# An antibody Fv against a phage head-tail connector protein from Bacillaceae

Target, a phage head-tail connector protein (possibly one domain of it): MEVQQVKDILTIKNDKHDVYLTAVLPLFEEKIKKRANNRFLNKDGTEELPVDLQHTLAKWIEWDMNTKAGLESRRMGDVSYNYDNEMPDFVKRDIAPHRKLRFV

Starting Fv, heavy chain (HC) and light chain (LC), each numbered straight along its own sequence: VH: EVQLQQSGPELVKPGASVKMSCKASGYTSPTDSIHWNKQSHGKSLEWIGYIFPGFGQTGYNHKFKGKATLTVDKSSSTAYMDVRTLTSEDSAVYYCGRRQGPSTIYWGQGTTLTVSS VL: DVLMTQTPLSLPVSLGDQASISCRSSQTLLKYTSETLLEWYLQKPGQSPKLLIYKVSNRASGVPDRFSGSGSGTDFTLKISRVEAEDLGVYYCFQLSLSPSTFGGGTKLEIK

The two are predicted to dock like this:
């Protein structure tokens, strides 16, 4: 998934977050693939998230950016979310239908 | 408008560890990233990794994974880099840089690390 | 890893000359963004690097308009239209589009 696709989904029209998006997009996408136990391979060997997970990834990034934009509220909220803060419940819920069972 | 003060020079023996600091004063943004770079004497810079202090997210150059550890103390606006199992090849100036969007980076003055037997 | 190759390694000039510095990446810098996060820095002796150009062609705040950046894909250029004494030092290109982020080897701009 590309940074421009995330910006299009979120209607971001400036470049203020490009360094952040470039850094976190591949990391969050990898977390989705690992949790799904699924690389989402195309026939040509490229990896591509299904469209609903592309929107989920963009919404996860939006949630994360809004949390970081309120740094003081995140600091106060860290006490209440510390053990579960890396992947929101809505992301986990959206991944669940895409999970693959592991076979030998 | 943002100033980064890095900790002072370090002279250490091989095999030891060192923890250097990078303290911000002035306005900081919630989406800032802090990048660390190494510059050996007379050479180019080498990117070590980043940390987003608001998120706790880190990313490392694979060359430095296991060698360098990036942390932050949000209450003091201080970023730290711990470099372990020091050798003479770790002797360098280490810079922190605080990025605020694509157009803005503030640099610390550098911390000189000398590893000598 | 993306290799950033700068040429020349040393660029002797007279004050007032035009200078041109090349940076070539070993692969295209467009993989994770529609815009290339390619930067140019100047480092003077004993100082931290200073950002001159961001996103290929945008001048950072306070950078004189005699500095210009251009390029696309794998080939990038920094030009200085009229070199001044304050422009002397080592120039680095840097990419942060692909992990790990990588610097070029540097180009020393010095008086002939």
């Amino acid at each position: 998934m590309e940074v421009q696709q995330v910006k299009d989904i979120l209607t971001i029209k400036n470049d203020k977050h490009d360094v952040y998006l470039t850094a976190v997009l591949p990391l969050f996408e990898e977390k989705i693939k690992k949790r799904a136990n699924n690389r989402f391979l195309n026939k040509d060997g490229t990896e591509e998230l299904p469209v609903d997970l592309q929107h989920t990834l963009a919404k996860w990034i939006e949630w994360d950016m809004n949390t970081k934009a309120g740094l003081e509220s995140r600091r106060m909220g860290d006490v209440s979310y510390n053990y579960d803060n890396e992947m929101p419940d809505f992301v986990k819920r959206d991944i669940a239908p895409h999970r693959k069972l592991r076979f030998v | 408008e943002v100033q980064l003060q890095q900790s002072g020079p370090e002279l250490v023996k091989p095999g030891a560890s060192v923890k250097m600091s990078c303290k911000a004063s002035g306005y900081t943004s919630p989406t800032d990233s802090i990048h660390w770079n190494k510059q050996s004497h007379g050479k180019s810079l080498e990117w070590i990794g980043y940390i987003f202090p608001g998120f706790g997210q880190t990313g490392y150059n694979h060359k430095f994974k296991g060698k360098a550890t990036l942390t932050v103390d949000k209450s003091s606006s201080t970023a730290y880099m711990d470099v372990r199992t020091l050798t003479s090849e770790d002797s360098a100036v280490y810079y922190c840089g605080r990025r605020q969007g694509p157009s803005t980076i503030y640099w610390g003055q550098g911390t000189t690390l000398t590893v000598s037997s | 890893d993306v290799l950033m190759t700068q040429t020349p390694l040393s660029l002797p000039v007279s004050l007032g000359d035009q200078a041109s510095i090349s940076c070539r990446s070993s692969q295209t810098l467009l993989k994770y963004t529609s815009e290339t996060l390619l930067e140019w820095y100047l480092q003077k002796p004993g100082q931290s690097p200073k950002l001159l150009i961001y996103k290929v062609s945008n001048r950072a705040s306070g950078v004189p308009d005699r500095f210009s950046g251009s390029g696309s894909g794998t080939d990038f250029t920094l030009k200085i239209s009229r070199v001044e004494a304050e422009d002397l030092g080592v120039y680095y290109c840097f990419q942060l589009s692909l992990s790990p982020s990588t610097f070029g080897g540097g180009t020393k701009l010095e008086i002939k």

All structures and binding effects below are computed estimates, and only experiments could confirm them.

## CDR-H2, CDR-L1 and CDR-H1

Trial 1 was HC F55M, a swap in CDR-H2 made on the starting design. The model ranked it level with the start, so F55 stayed. Neither version gave a docked arrangement the model was sure of, so there were no dependable contacts to compare. Phenylalanine and methionine are both large and hydrophobic, and that similarity may be why the prediction hardly moved.

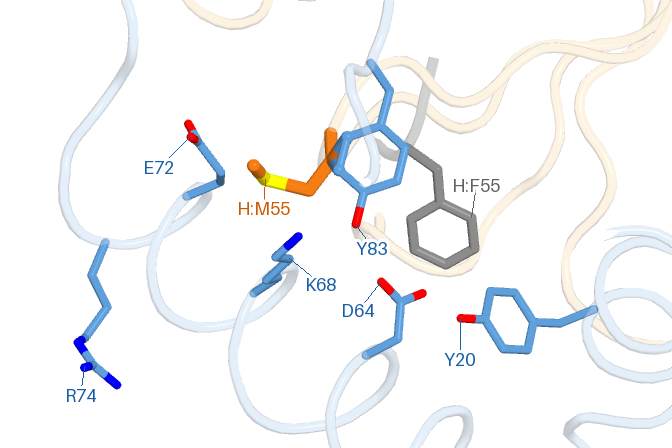
HC F55M, with the old side chain in gray, the new one in orange and the target's residues, including Y20, D64 and K68, in blue. In every panel, a dashed line is a polar contact in that particular model; the description keeps to bonds found in a majority of the models.

Trial 2 was LC S34A, in CDR-L1, again on the starting design. It was less likely to bind, by the model, and S34 was kept. The swap removes a hydroxyl and leaves a small methyl group in its place. Losing that hydrogen-bonding ability could account for the drop, but with no trustworthy pose on either side, this is only an inference.

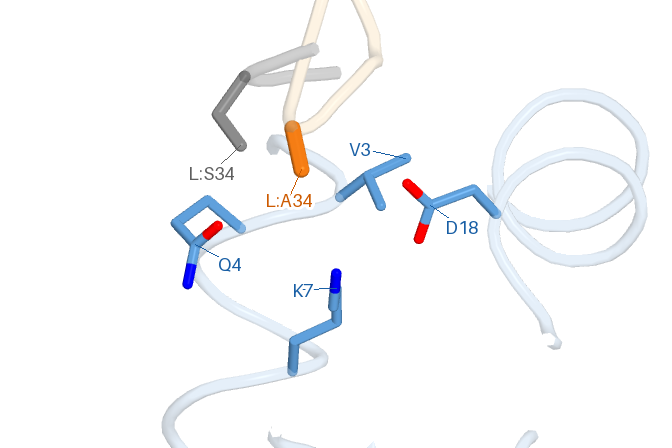
LC S34A, shown with target residues V3, Q4, K7 and D18.

Trial 3 was HC S33Y, which put a large aromatic ring in CDR-H1 where the starting design has a small serine. The modelled interaction got weaker, and the starting design remained the incumbent. Tyrosine needs far more room than serine, so crowding is a plausible cause. The model placed neither version firmly enough to show what would be crowded.

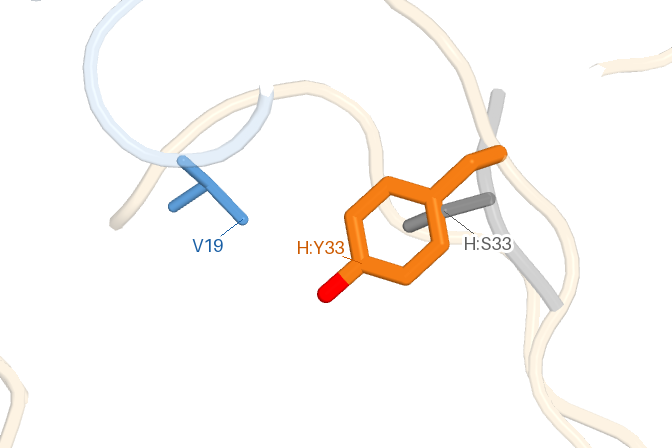
HC S33Y, shown with target residue V19.

Trial 4 was HC G54N, next to F55 in CDR-H2. The prediction was essentially unchanged, and G54 stayed. The swap gives a position with no side chain a polar one. Apparently the model saw neither a useful new contact nor a serious cost, though the docking was too uncertain to say more.

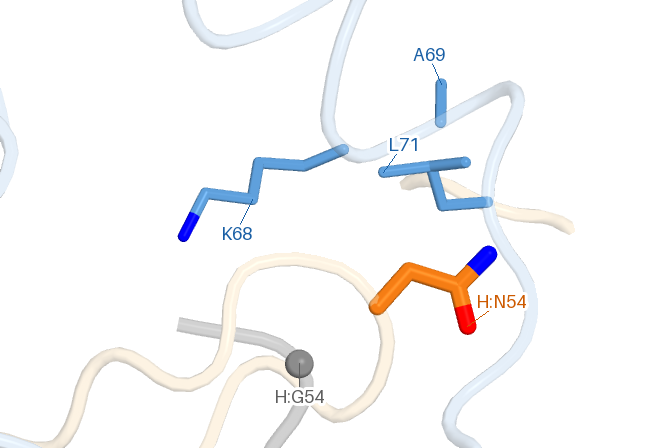
HC G54N, shown with target residues K68, A69 and L71.

Trial 5 was LC L37Q, in CDR-L1. This version was less likely to bind, by the model, so the starting design was retained. Glutamine is about as large as leucine but polar, which suggests that L37 matters for its hydrophobic character. No reliable contacts were available for either residue, so that reading was tentative.

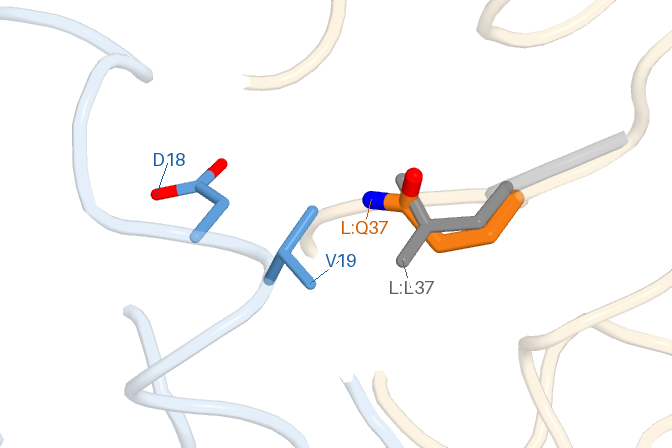
LC L37Q, with the old binder laid onto the new pose, beside target residues D18 and V19.

## CDR-H3

Trial 6 was HC P102K, which replaced a compact, uncharged proline in CDR-H3 with a long, positively charged lysine. The model expected weaker binding, and P102 was kept. Proline also stiffens a loop in a way lysine does not, so the swap may have cost some of the loop's shape. With both poses unsettled, that effect can't be separated from the change in charge.

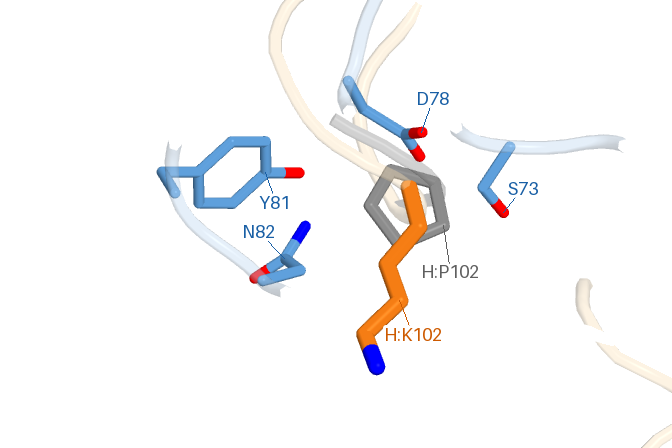
HC P102K, with the old binder laid onto the new pose, beside target residues S73, D78, Y81 and N82.

Trial 7 was HC R99H, at the start of the same loop. It too ranked below the incumbent, and R99 stayed. Histidine is shorter than arginine and usually carries less positive charge. Either difference might matter, but neither version had a dependable pose, so it is unclear whether R99 served the target or the antibody's own loop.

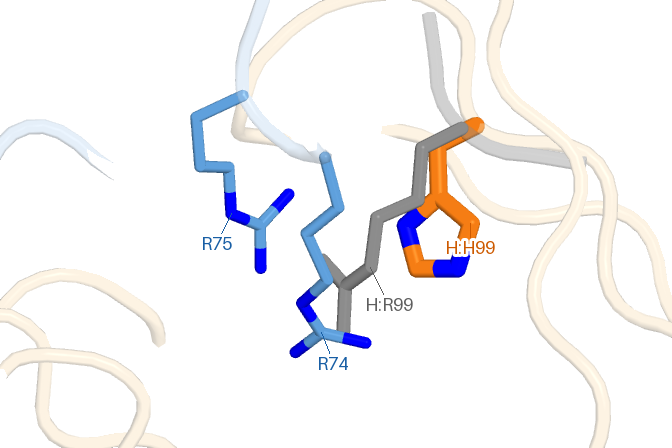
HC R99H, with the old binder laid onto the new pose, beside target residues R74 and R75.

## CDR-L1 and CDR-H2

Trial 8 was LC E35S, in CDR-L1, still on the starting design. It was more likely to bind, by the model, and became the new incumbent. The model could now dock the antibody with confidence, and in that pose S35 sat against the target's V3. A small, uncharged serine probably suits a hydrophobic valine better than glutamate's negative charge does. Because E35 had no reliable pose, its own contacts are unknown.

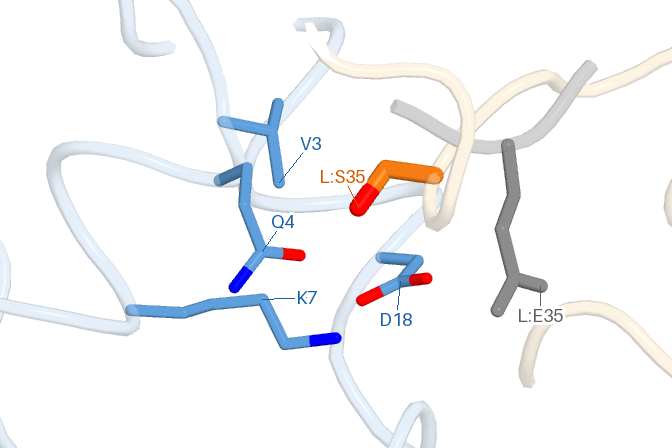
LC E35S, shown with target residues V3, Q4, K7 and D18.

Trial 9, made on the design carrying S35, was HC F55S in CDR-H2. The modelled interaction became much weaker, so F55 was kept. In the incumbent, F55 lay against Y20 and K68 of the target. With serine, the confident docking was lost altogether. Serine is small and polar, so it likely could not replace the broad hydrophobic surface that phenylalanine offered to Y20 and to the carbon chain of K68.

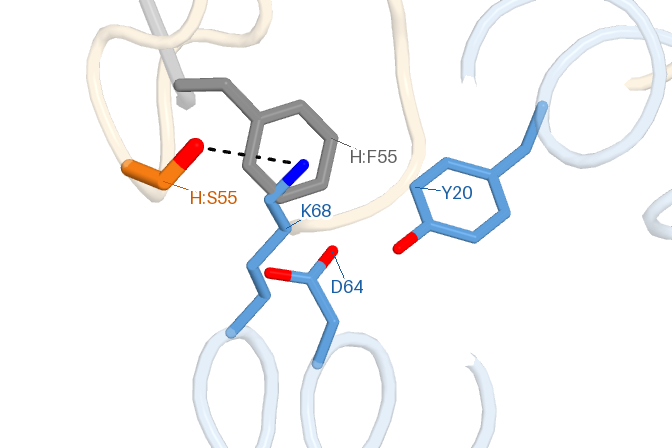
HC F55S, shown with target residues Y20, D64 and K68.

## The light-chain side

Trial 10 was LC Y54P, at a framework position just before CDR-L2. It was predicted to bind less well than the incumbent, and Y54 stayed. Neither the tyrosine nor the proline kept a lasting contact with the target, yet the pose shifted. The loss therefore can't be traced to a contact at this position, and the contacts alone do not explain it.

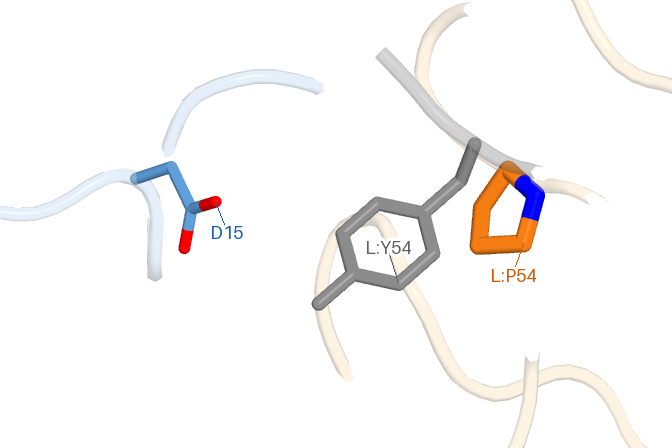
LC Y54P, shown with target residue D15.

Trial 11 was LC L37F, at the CDR-L1 position that had earlier been tested with glutamine. The model marked it down heavily, and L37 was retained. In the incumbent, L37 nestled against D18, V19 and T22 of the target, while the phenylalanine version had no dependable pose. Phenylalanine is hydrophobic too, but it is larger and flat. Taken with the weaker result for glutamine, this suggests that the site wants a side chain that is both hydrophobic and no bulkier than leucine.

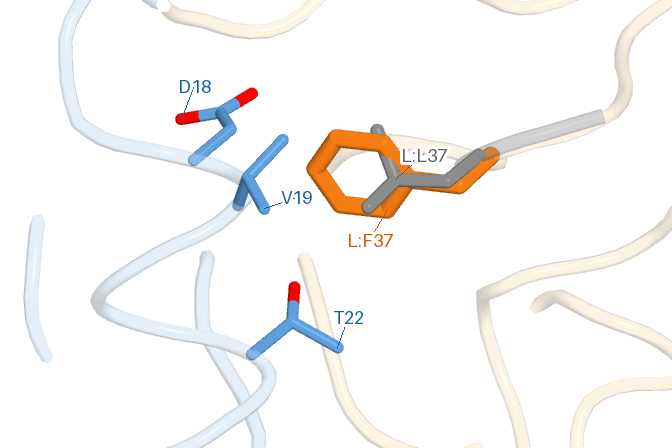
LC L37F, with the variant laid onto the earlier design's pose, beside target residues D18, V19 and T22.

Trial 12 was LC S97Y, in CDR-L3. Predicted binding fell sharply, and S97 was kept. The serine had made only a marginal contact with the target's T22, so there was little for the swap to lose directly. A more likely cause is tyrosine's bulk, which may not fit where a small residue sat close to the target. The confident docking disappeared with it.

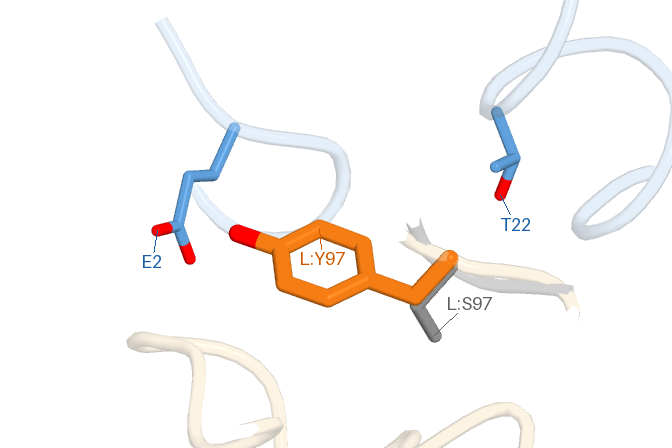
LC S97Y, with the variant laid onto the earlier design's pose, beside target residues E2 and T22.

## CDR-H2

Trial 13 was HC Q57L, made on the design carrying LC S35. It was far more likely to bind, by the model, and replaced the incumbent. Q57 had already been touching the target's L27, and L57 touched the same residue. What changed was the chemistry: leucine against leucine is a hydrophobic match, whereas glutamine brings a polar group to a greasy neighbor. In the new pose, LC S35 also gained a hydrogen bond to the target's Q4, so the improvement may not come from position 57 alone.

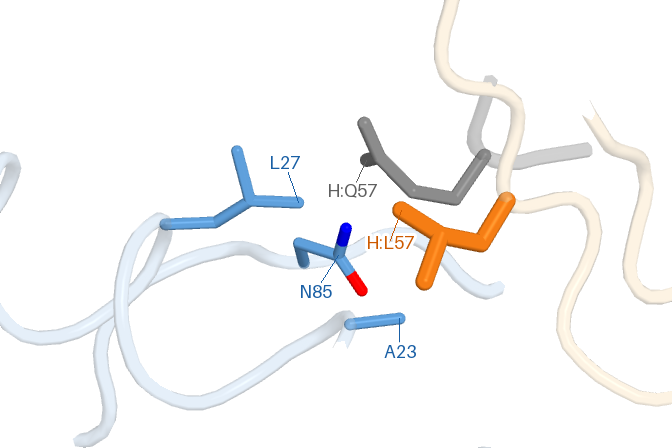
HC Q57L, shown with target residues A23, L27 and N85.

Trial 14 was HC G56N, on the design that now carried LC S35 and HC L57. It ranked about even with the incumbent, and G56 stayed. Neither residue held a steady contact with the target, although both neighbors, F55 and L57, did. A side chain that meets nothing on the target would be expected to have little direct effect, and that fits the flat result.

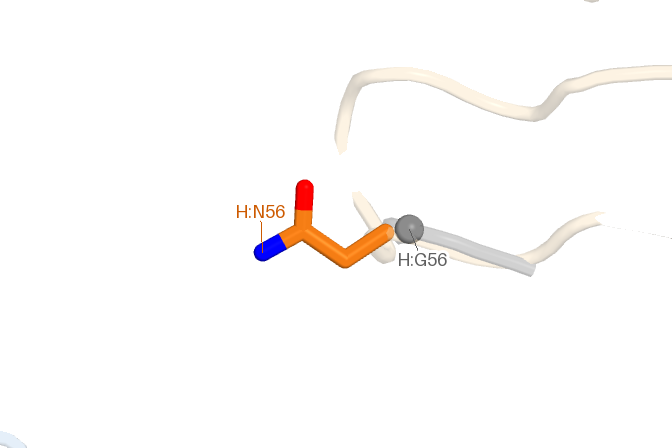
HC G56N, where no target residue is close enough to be drawn.

Trial 15 was HC F52L, also in CDR-H2. The modelled interaction weakened greatly, and F52 was kept. In the incumbent, F52 pressed against V19, Y20 and A23 of the target. Leucine is hydrophobic as well, but the model no longer found a confident docking with it. The likely difference is phenylalanine's larger, aromatic surface, so hydrophobicity alone does not seem to be enough here.

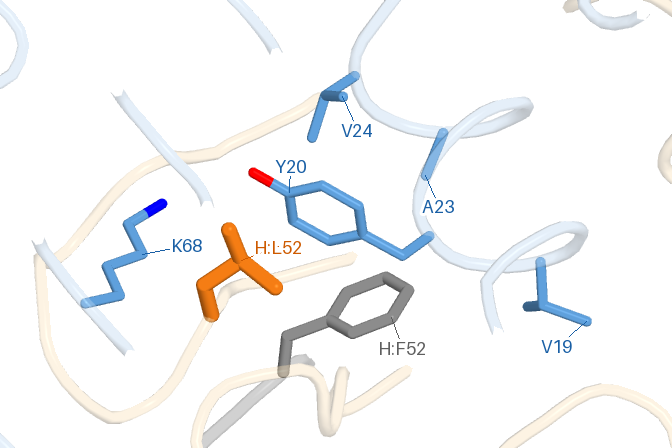
HC F52L, shown with target residues V19, Y20, A23, V24 and K68.

Trial 16 returned to HC F55M, this time on the design with LC S35 and HC L57. It was more likely to bind, by the model, and became the incumbent. F55 had been in contact with Y20 and K68. M55 kept both, added D64 and M65, and made a hydrogen bond to K68 through its own backbone. HC L57 also came to touch Y20. Methionine's long, flexible, hydrophobic side chain may suit this mixed patch well. The same swap had made no difference on the starting design, so its benefit seems to depend on the background, though that earlier comparison lacked a reliable pose.

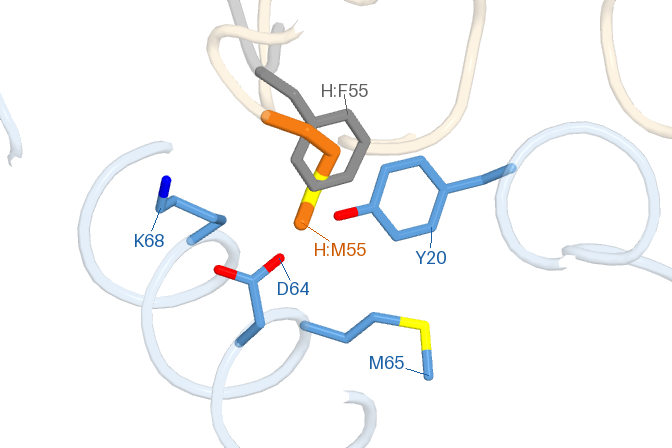
HC F55M, shown with target residues Y20, D64, M65 and K68.

The overall best was therefore the starting design plus LC E35S, HC Q57L and HC F55M. By the model, it was far more likely to bind than the starting design, and its interface was predicted with confidence.

Final design, HC and LC: VH: EVQLQQSGPELVKPGASVKMSCKASGYTSPTDSIHWNKQSHGKSLEWIGYIFPGMGLTGYNHKFKGKATLTVDKSSSTAYMDVRTLTSEDSAVYYCGRRQGPSTIYWGQGTTLTVSS VL: DVLMTQTPLSLPVSLGDQASISCRSSQTLLKYTSSTLLEWYLQKPGQSPKLLIYKVSNRASGVPDRFSGSGSGTDFTLKISRVEAEDLGVYYCFQLSLSPSTFGGGTKLEIK

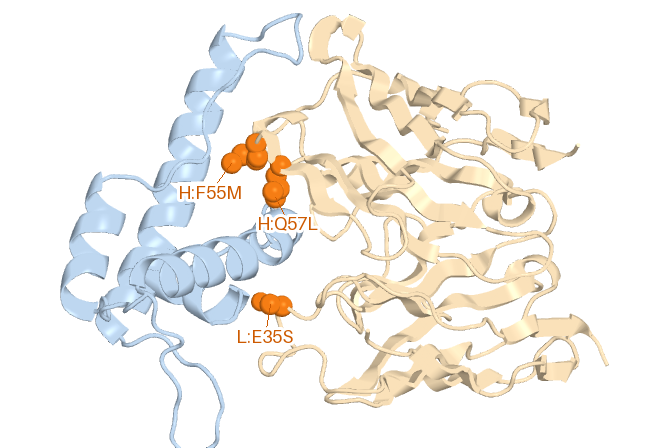
The whole final complex, with the target in pale blue, the binder in pale orange and the side chains that differ from the start as orange spheres.

## What this target wants from a binder

The predictions favor a hydrophobic CDR-H2 set against the target's helical surface around V19, Y20, A23, L27 and K68. Position 52 seems to want phenylalanine, since leucine lost heavily. Position 55 favors a large hydrophobic side chain: methionine did best in the later background, phenylalanine was workable and serine did badly. Position 57 favors leucine over glutamine next to L27. HC Y50 adds a contact with A23 but was never varied. Asparagine at G54 or G56 brought no predicted gain.

On the light chain, CDR-L1 meets the target's first residues and part of the neighboring helix. L37 sits against V19 and T22 in the final design, and the predictions favor leucine there over polar glutamine or bulky phenylalanine. At position 35, small, neutral serine was preferred to glutamate. S34 hydrogen-bonds to Q4 in the final pose, which fits the loss seen with alanine. L30, K31 and Y32 gather around E2, with K31 and Y32 hydrogen-bonding to it through their backbones, but none of them was tested by a swap.

Charge deserves attention too. LC K55 forms salt bridges with D15 and D18 while lying close to the target's K7, a like charge that may offset some of the benefit. HC P102 touches D15, yet lysine did worse there, so putting a positive charge near an acidic residue is not a dependable gain. Elsewhere, HC P30 and T31 contribute untested contacts with A69, H17 and Y20.

What the predictions advise against is bulk at HC S33 and LC S97, polar or undersized replacements at the hydrophobic CDR-H2 contacts, and casual changes at HC R99 or LC Y54, where the losses were clear but their causes were not.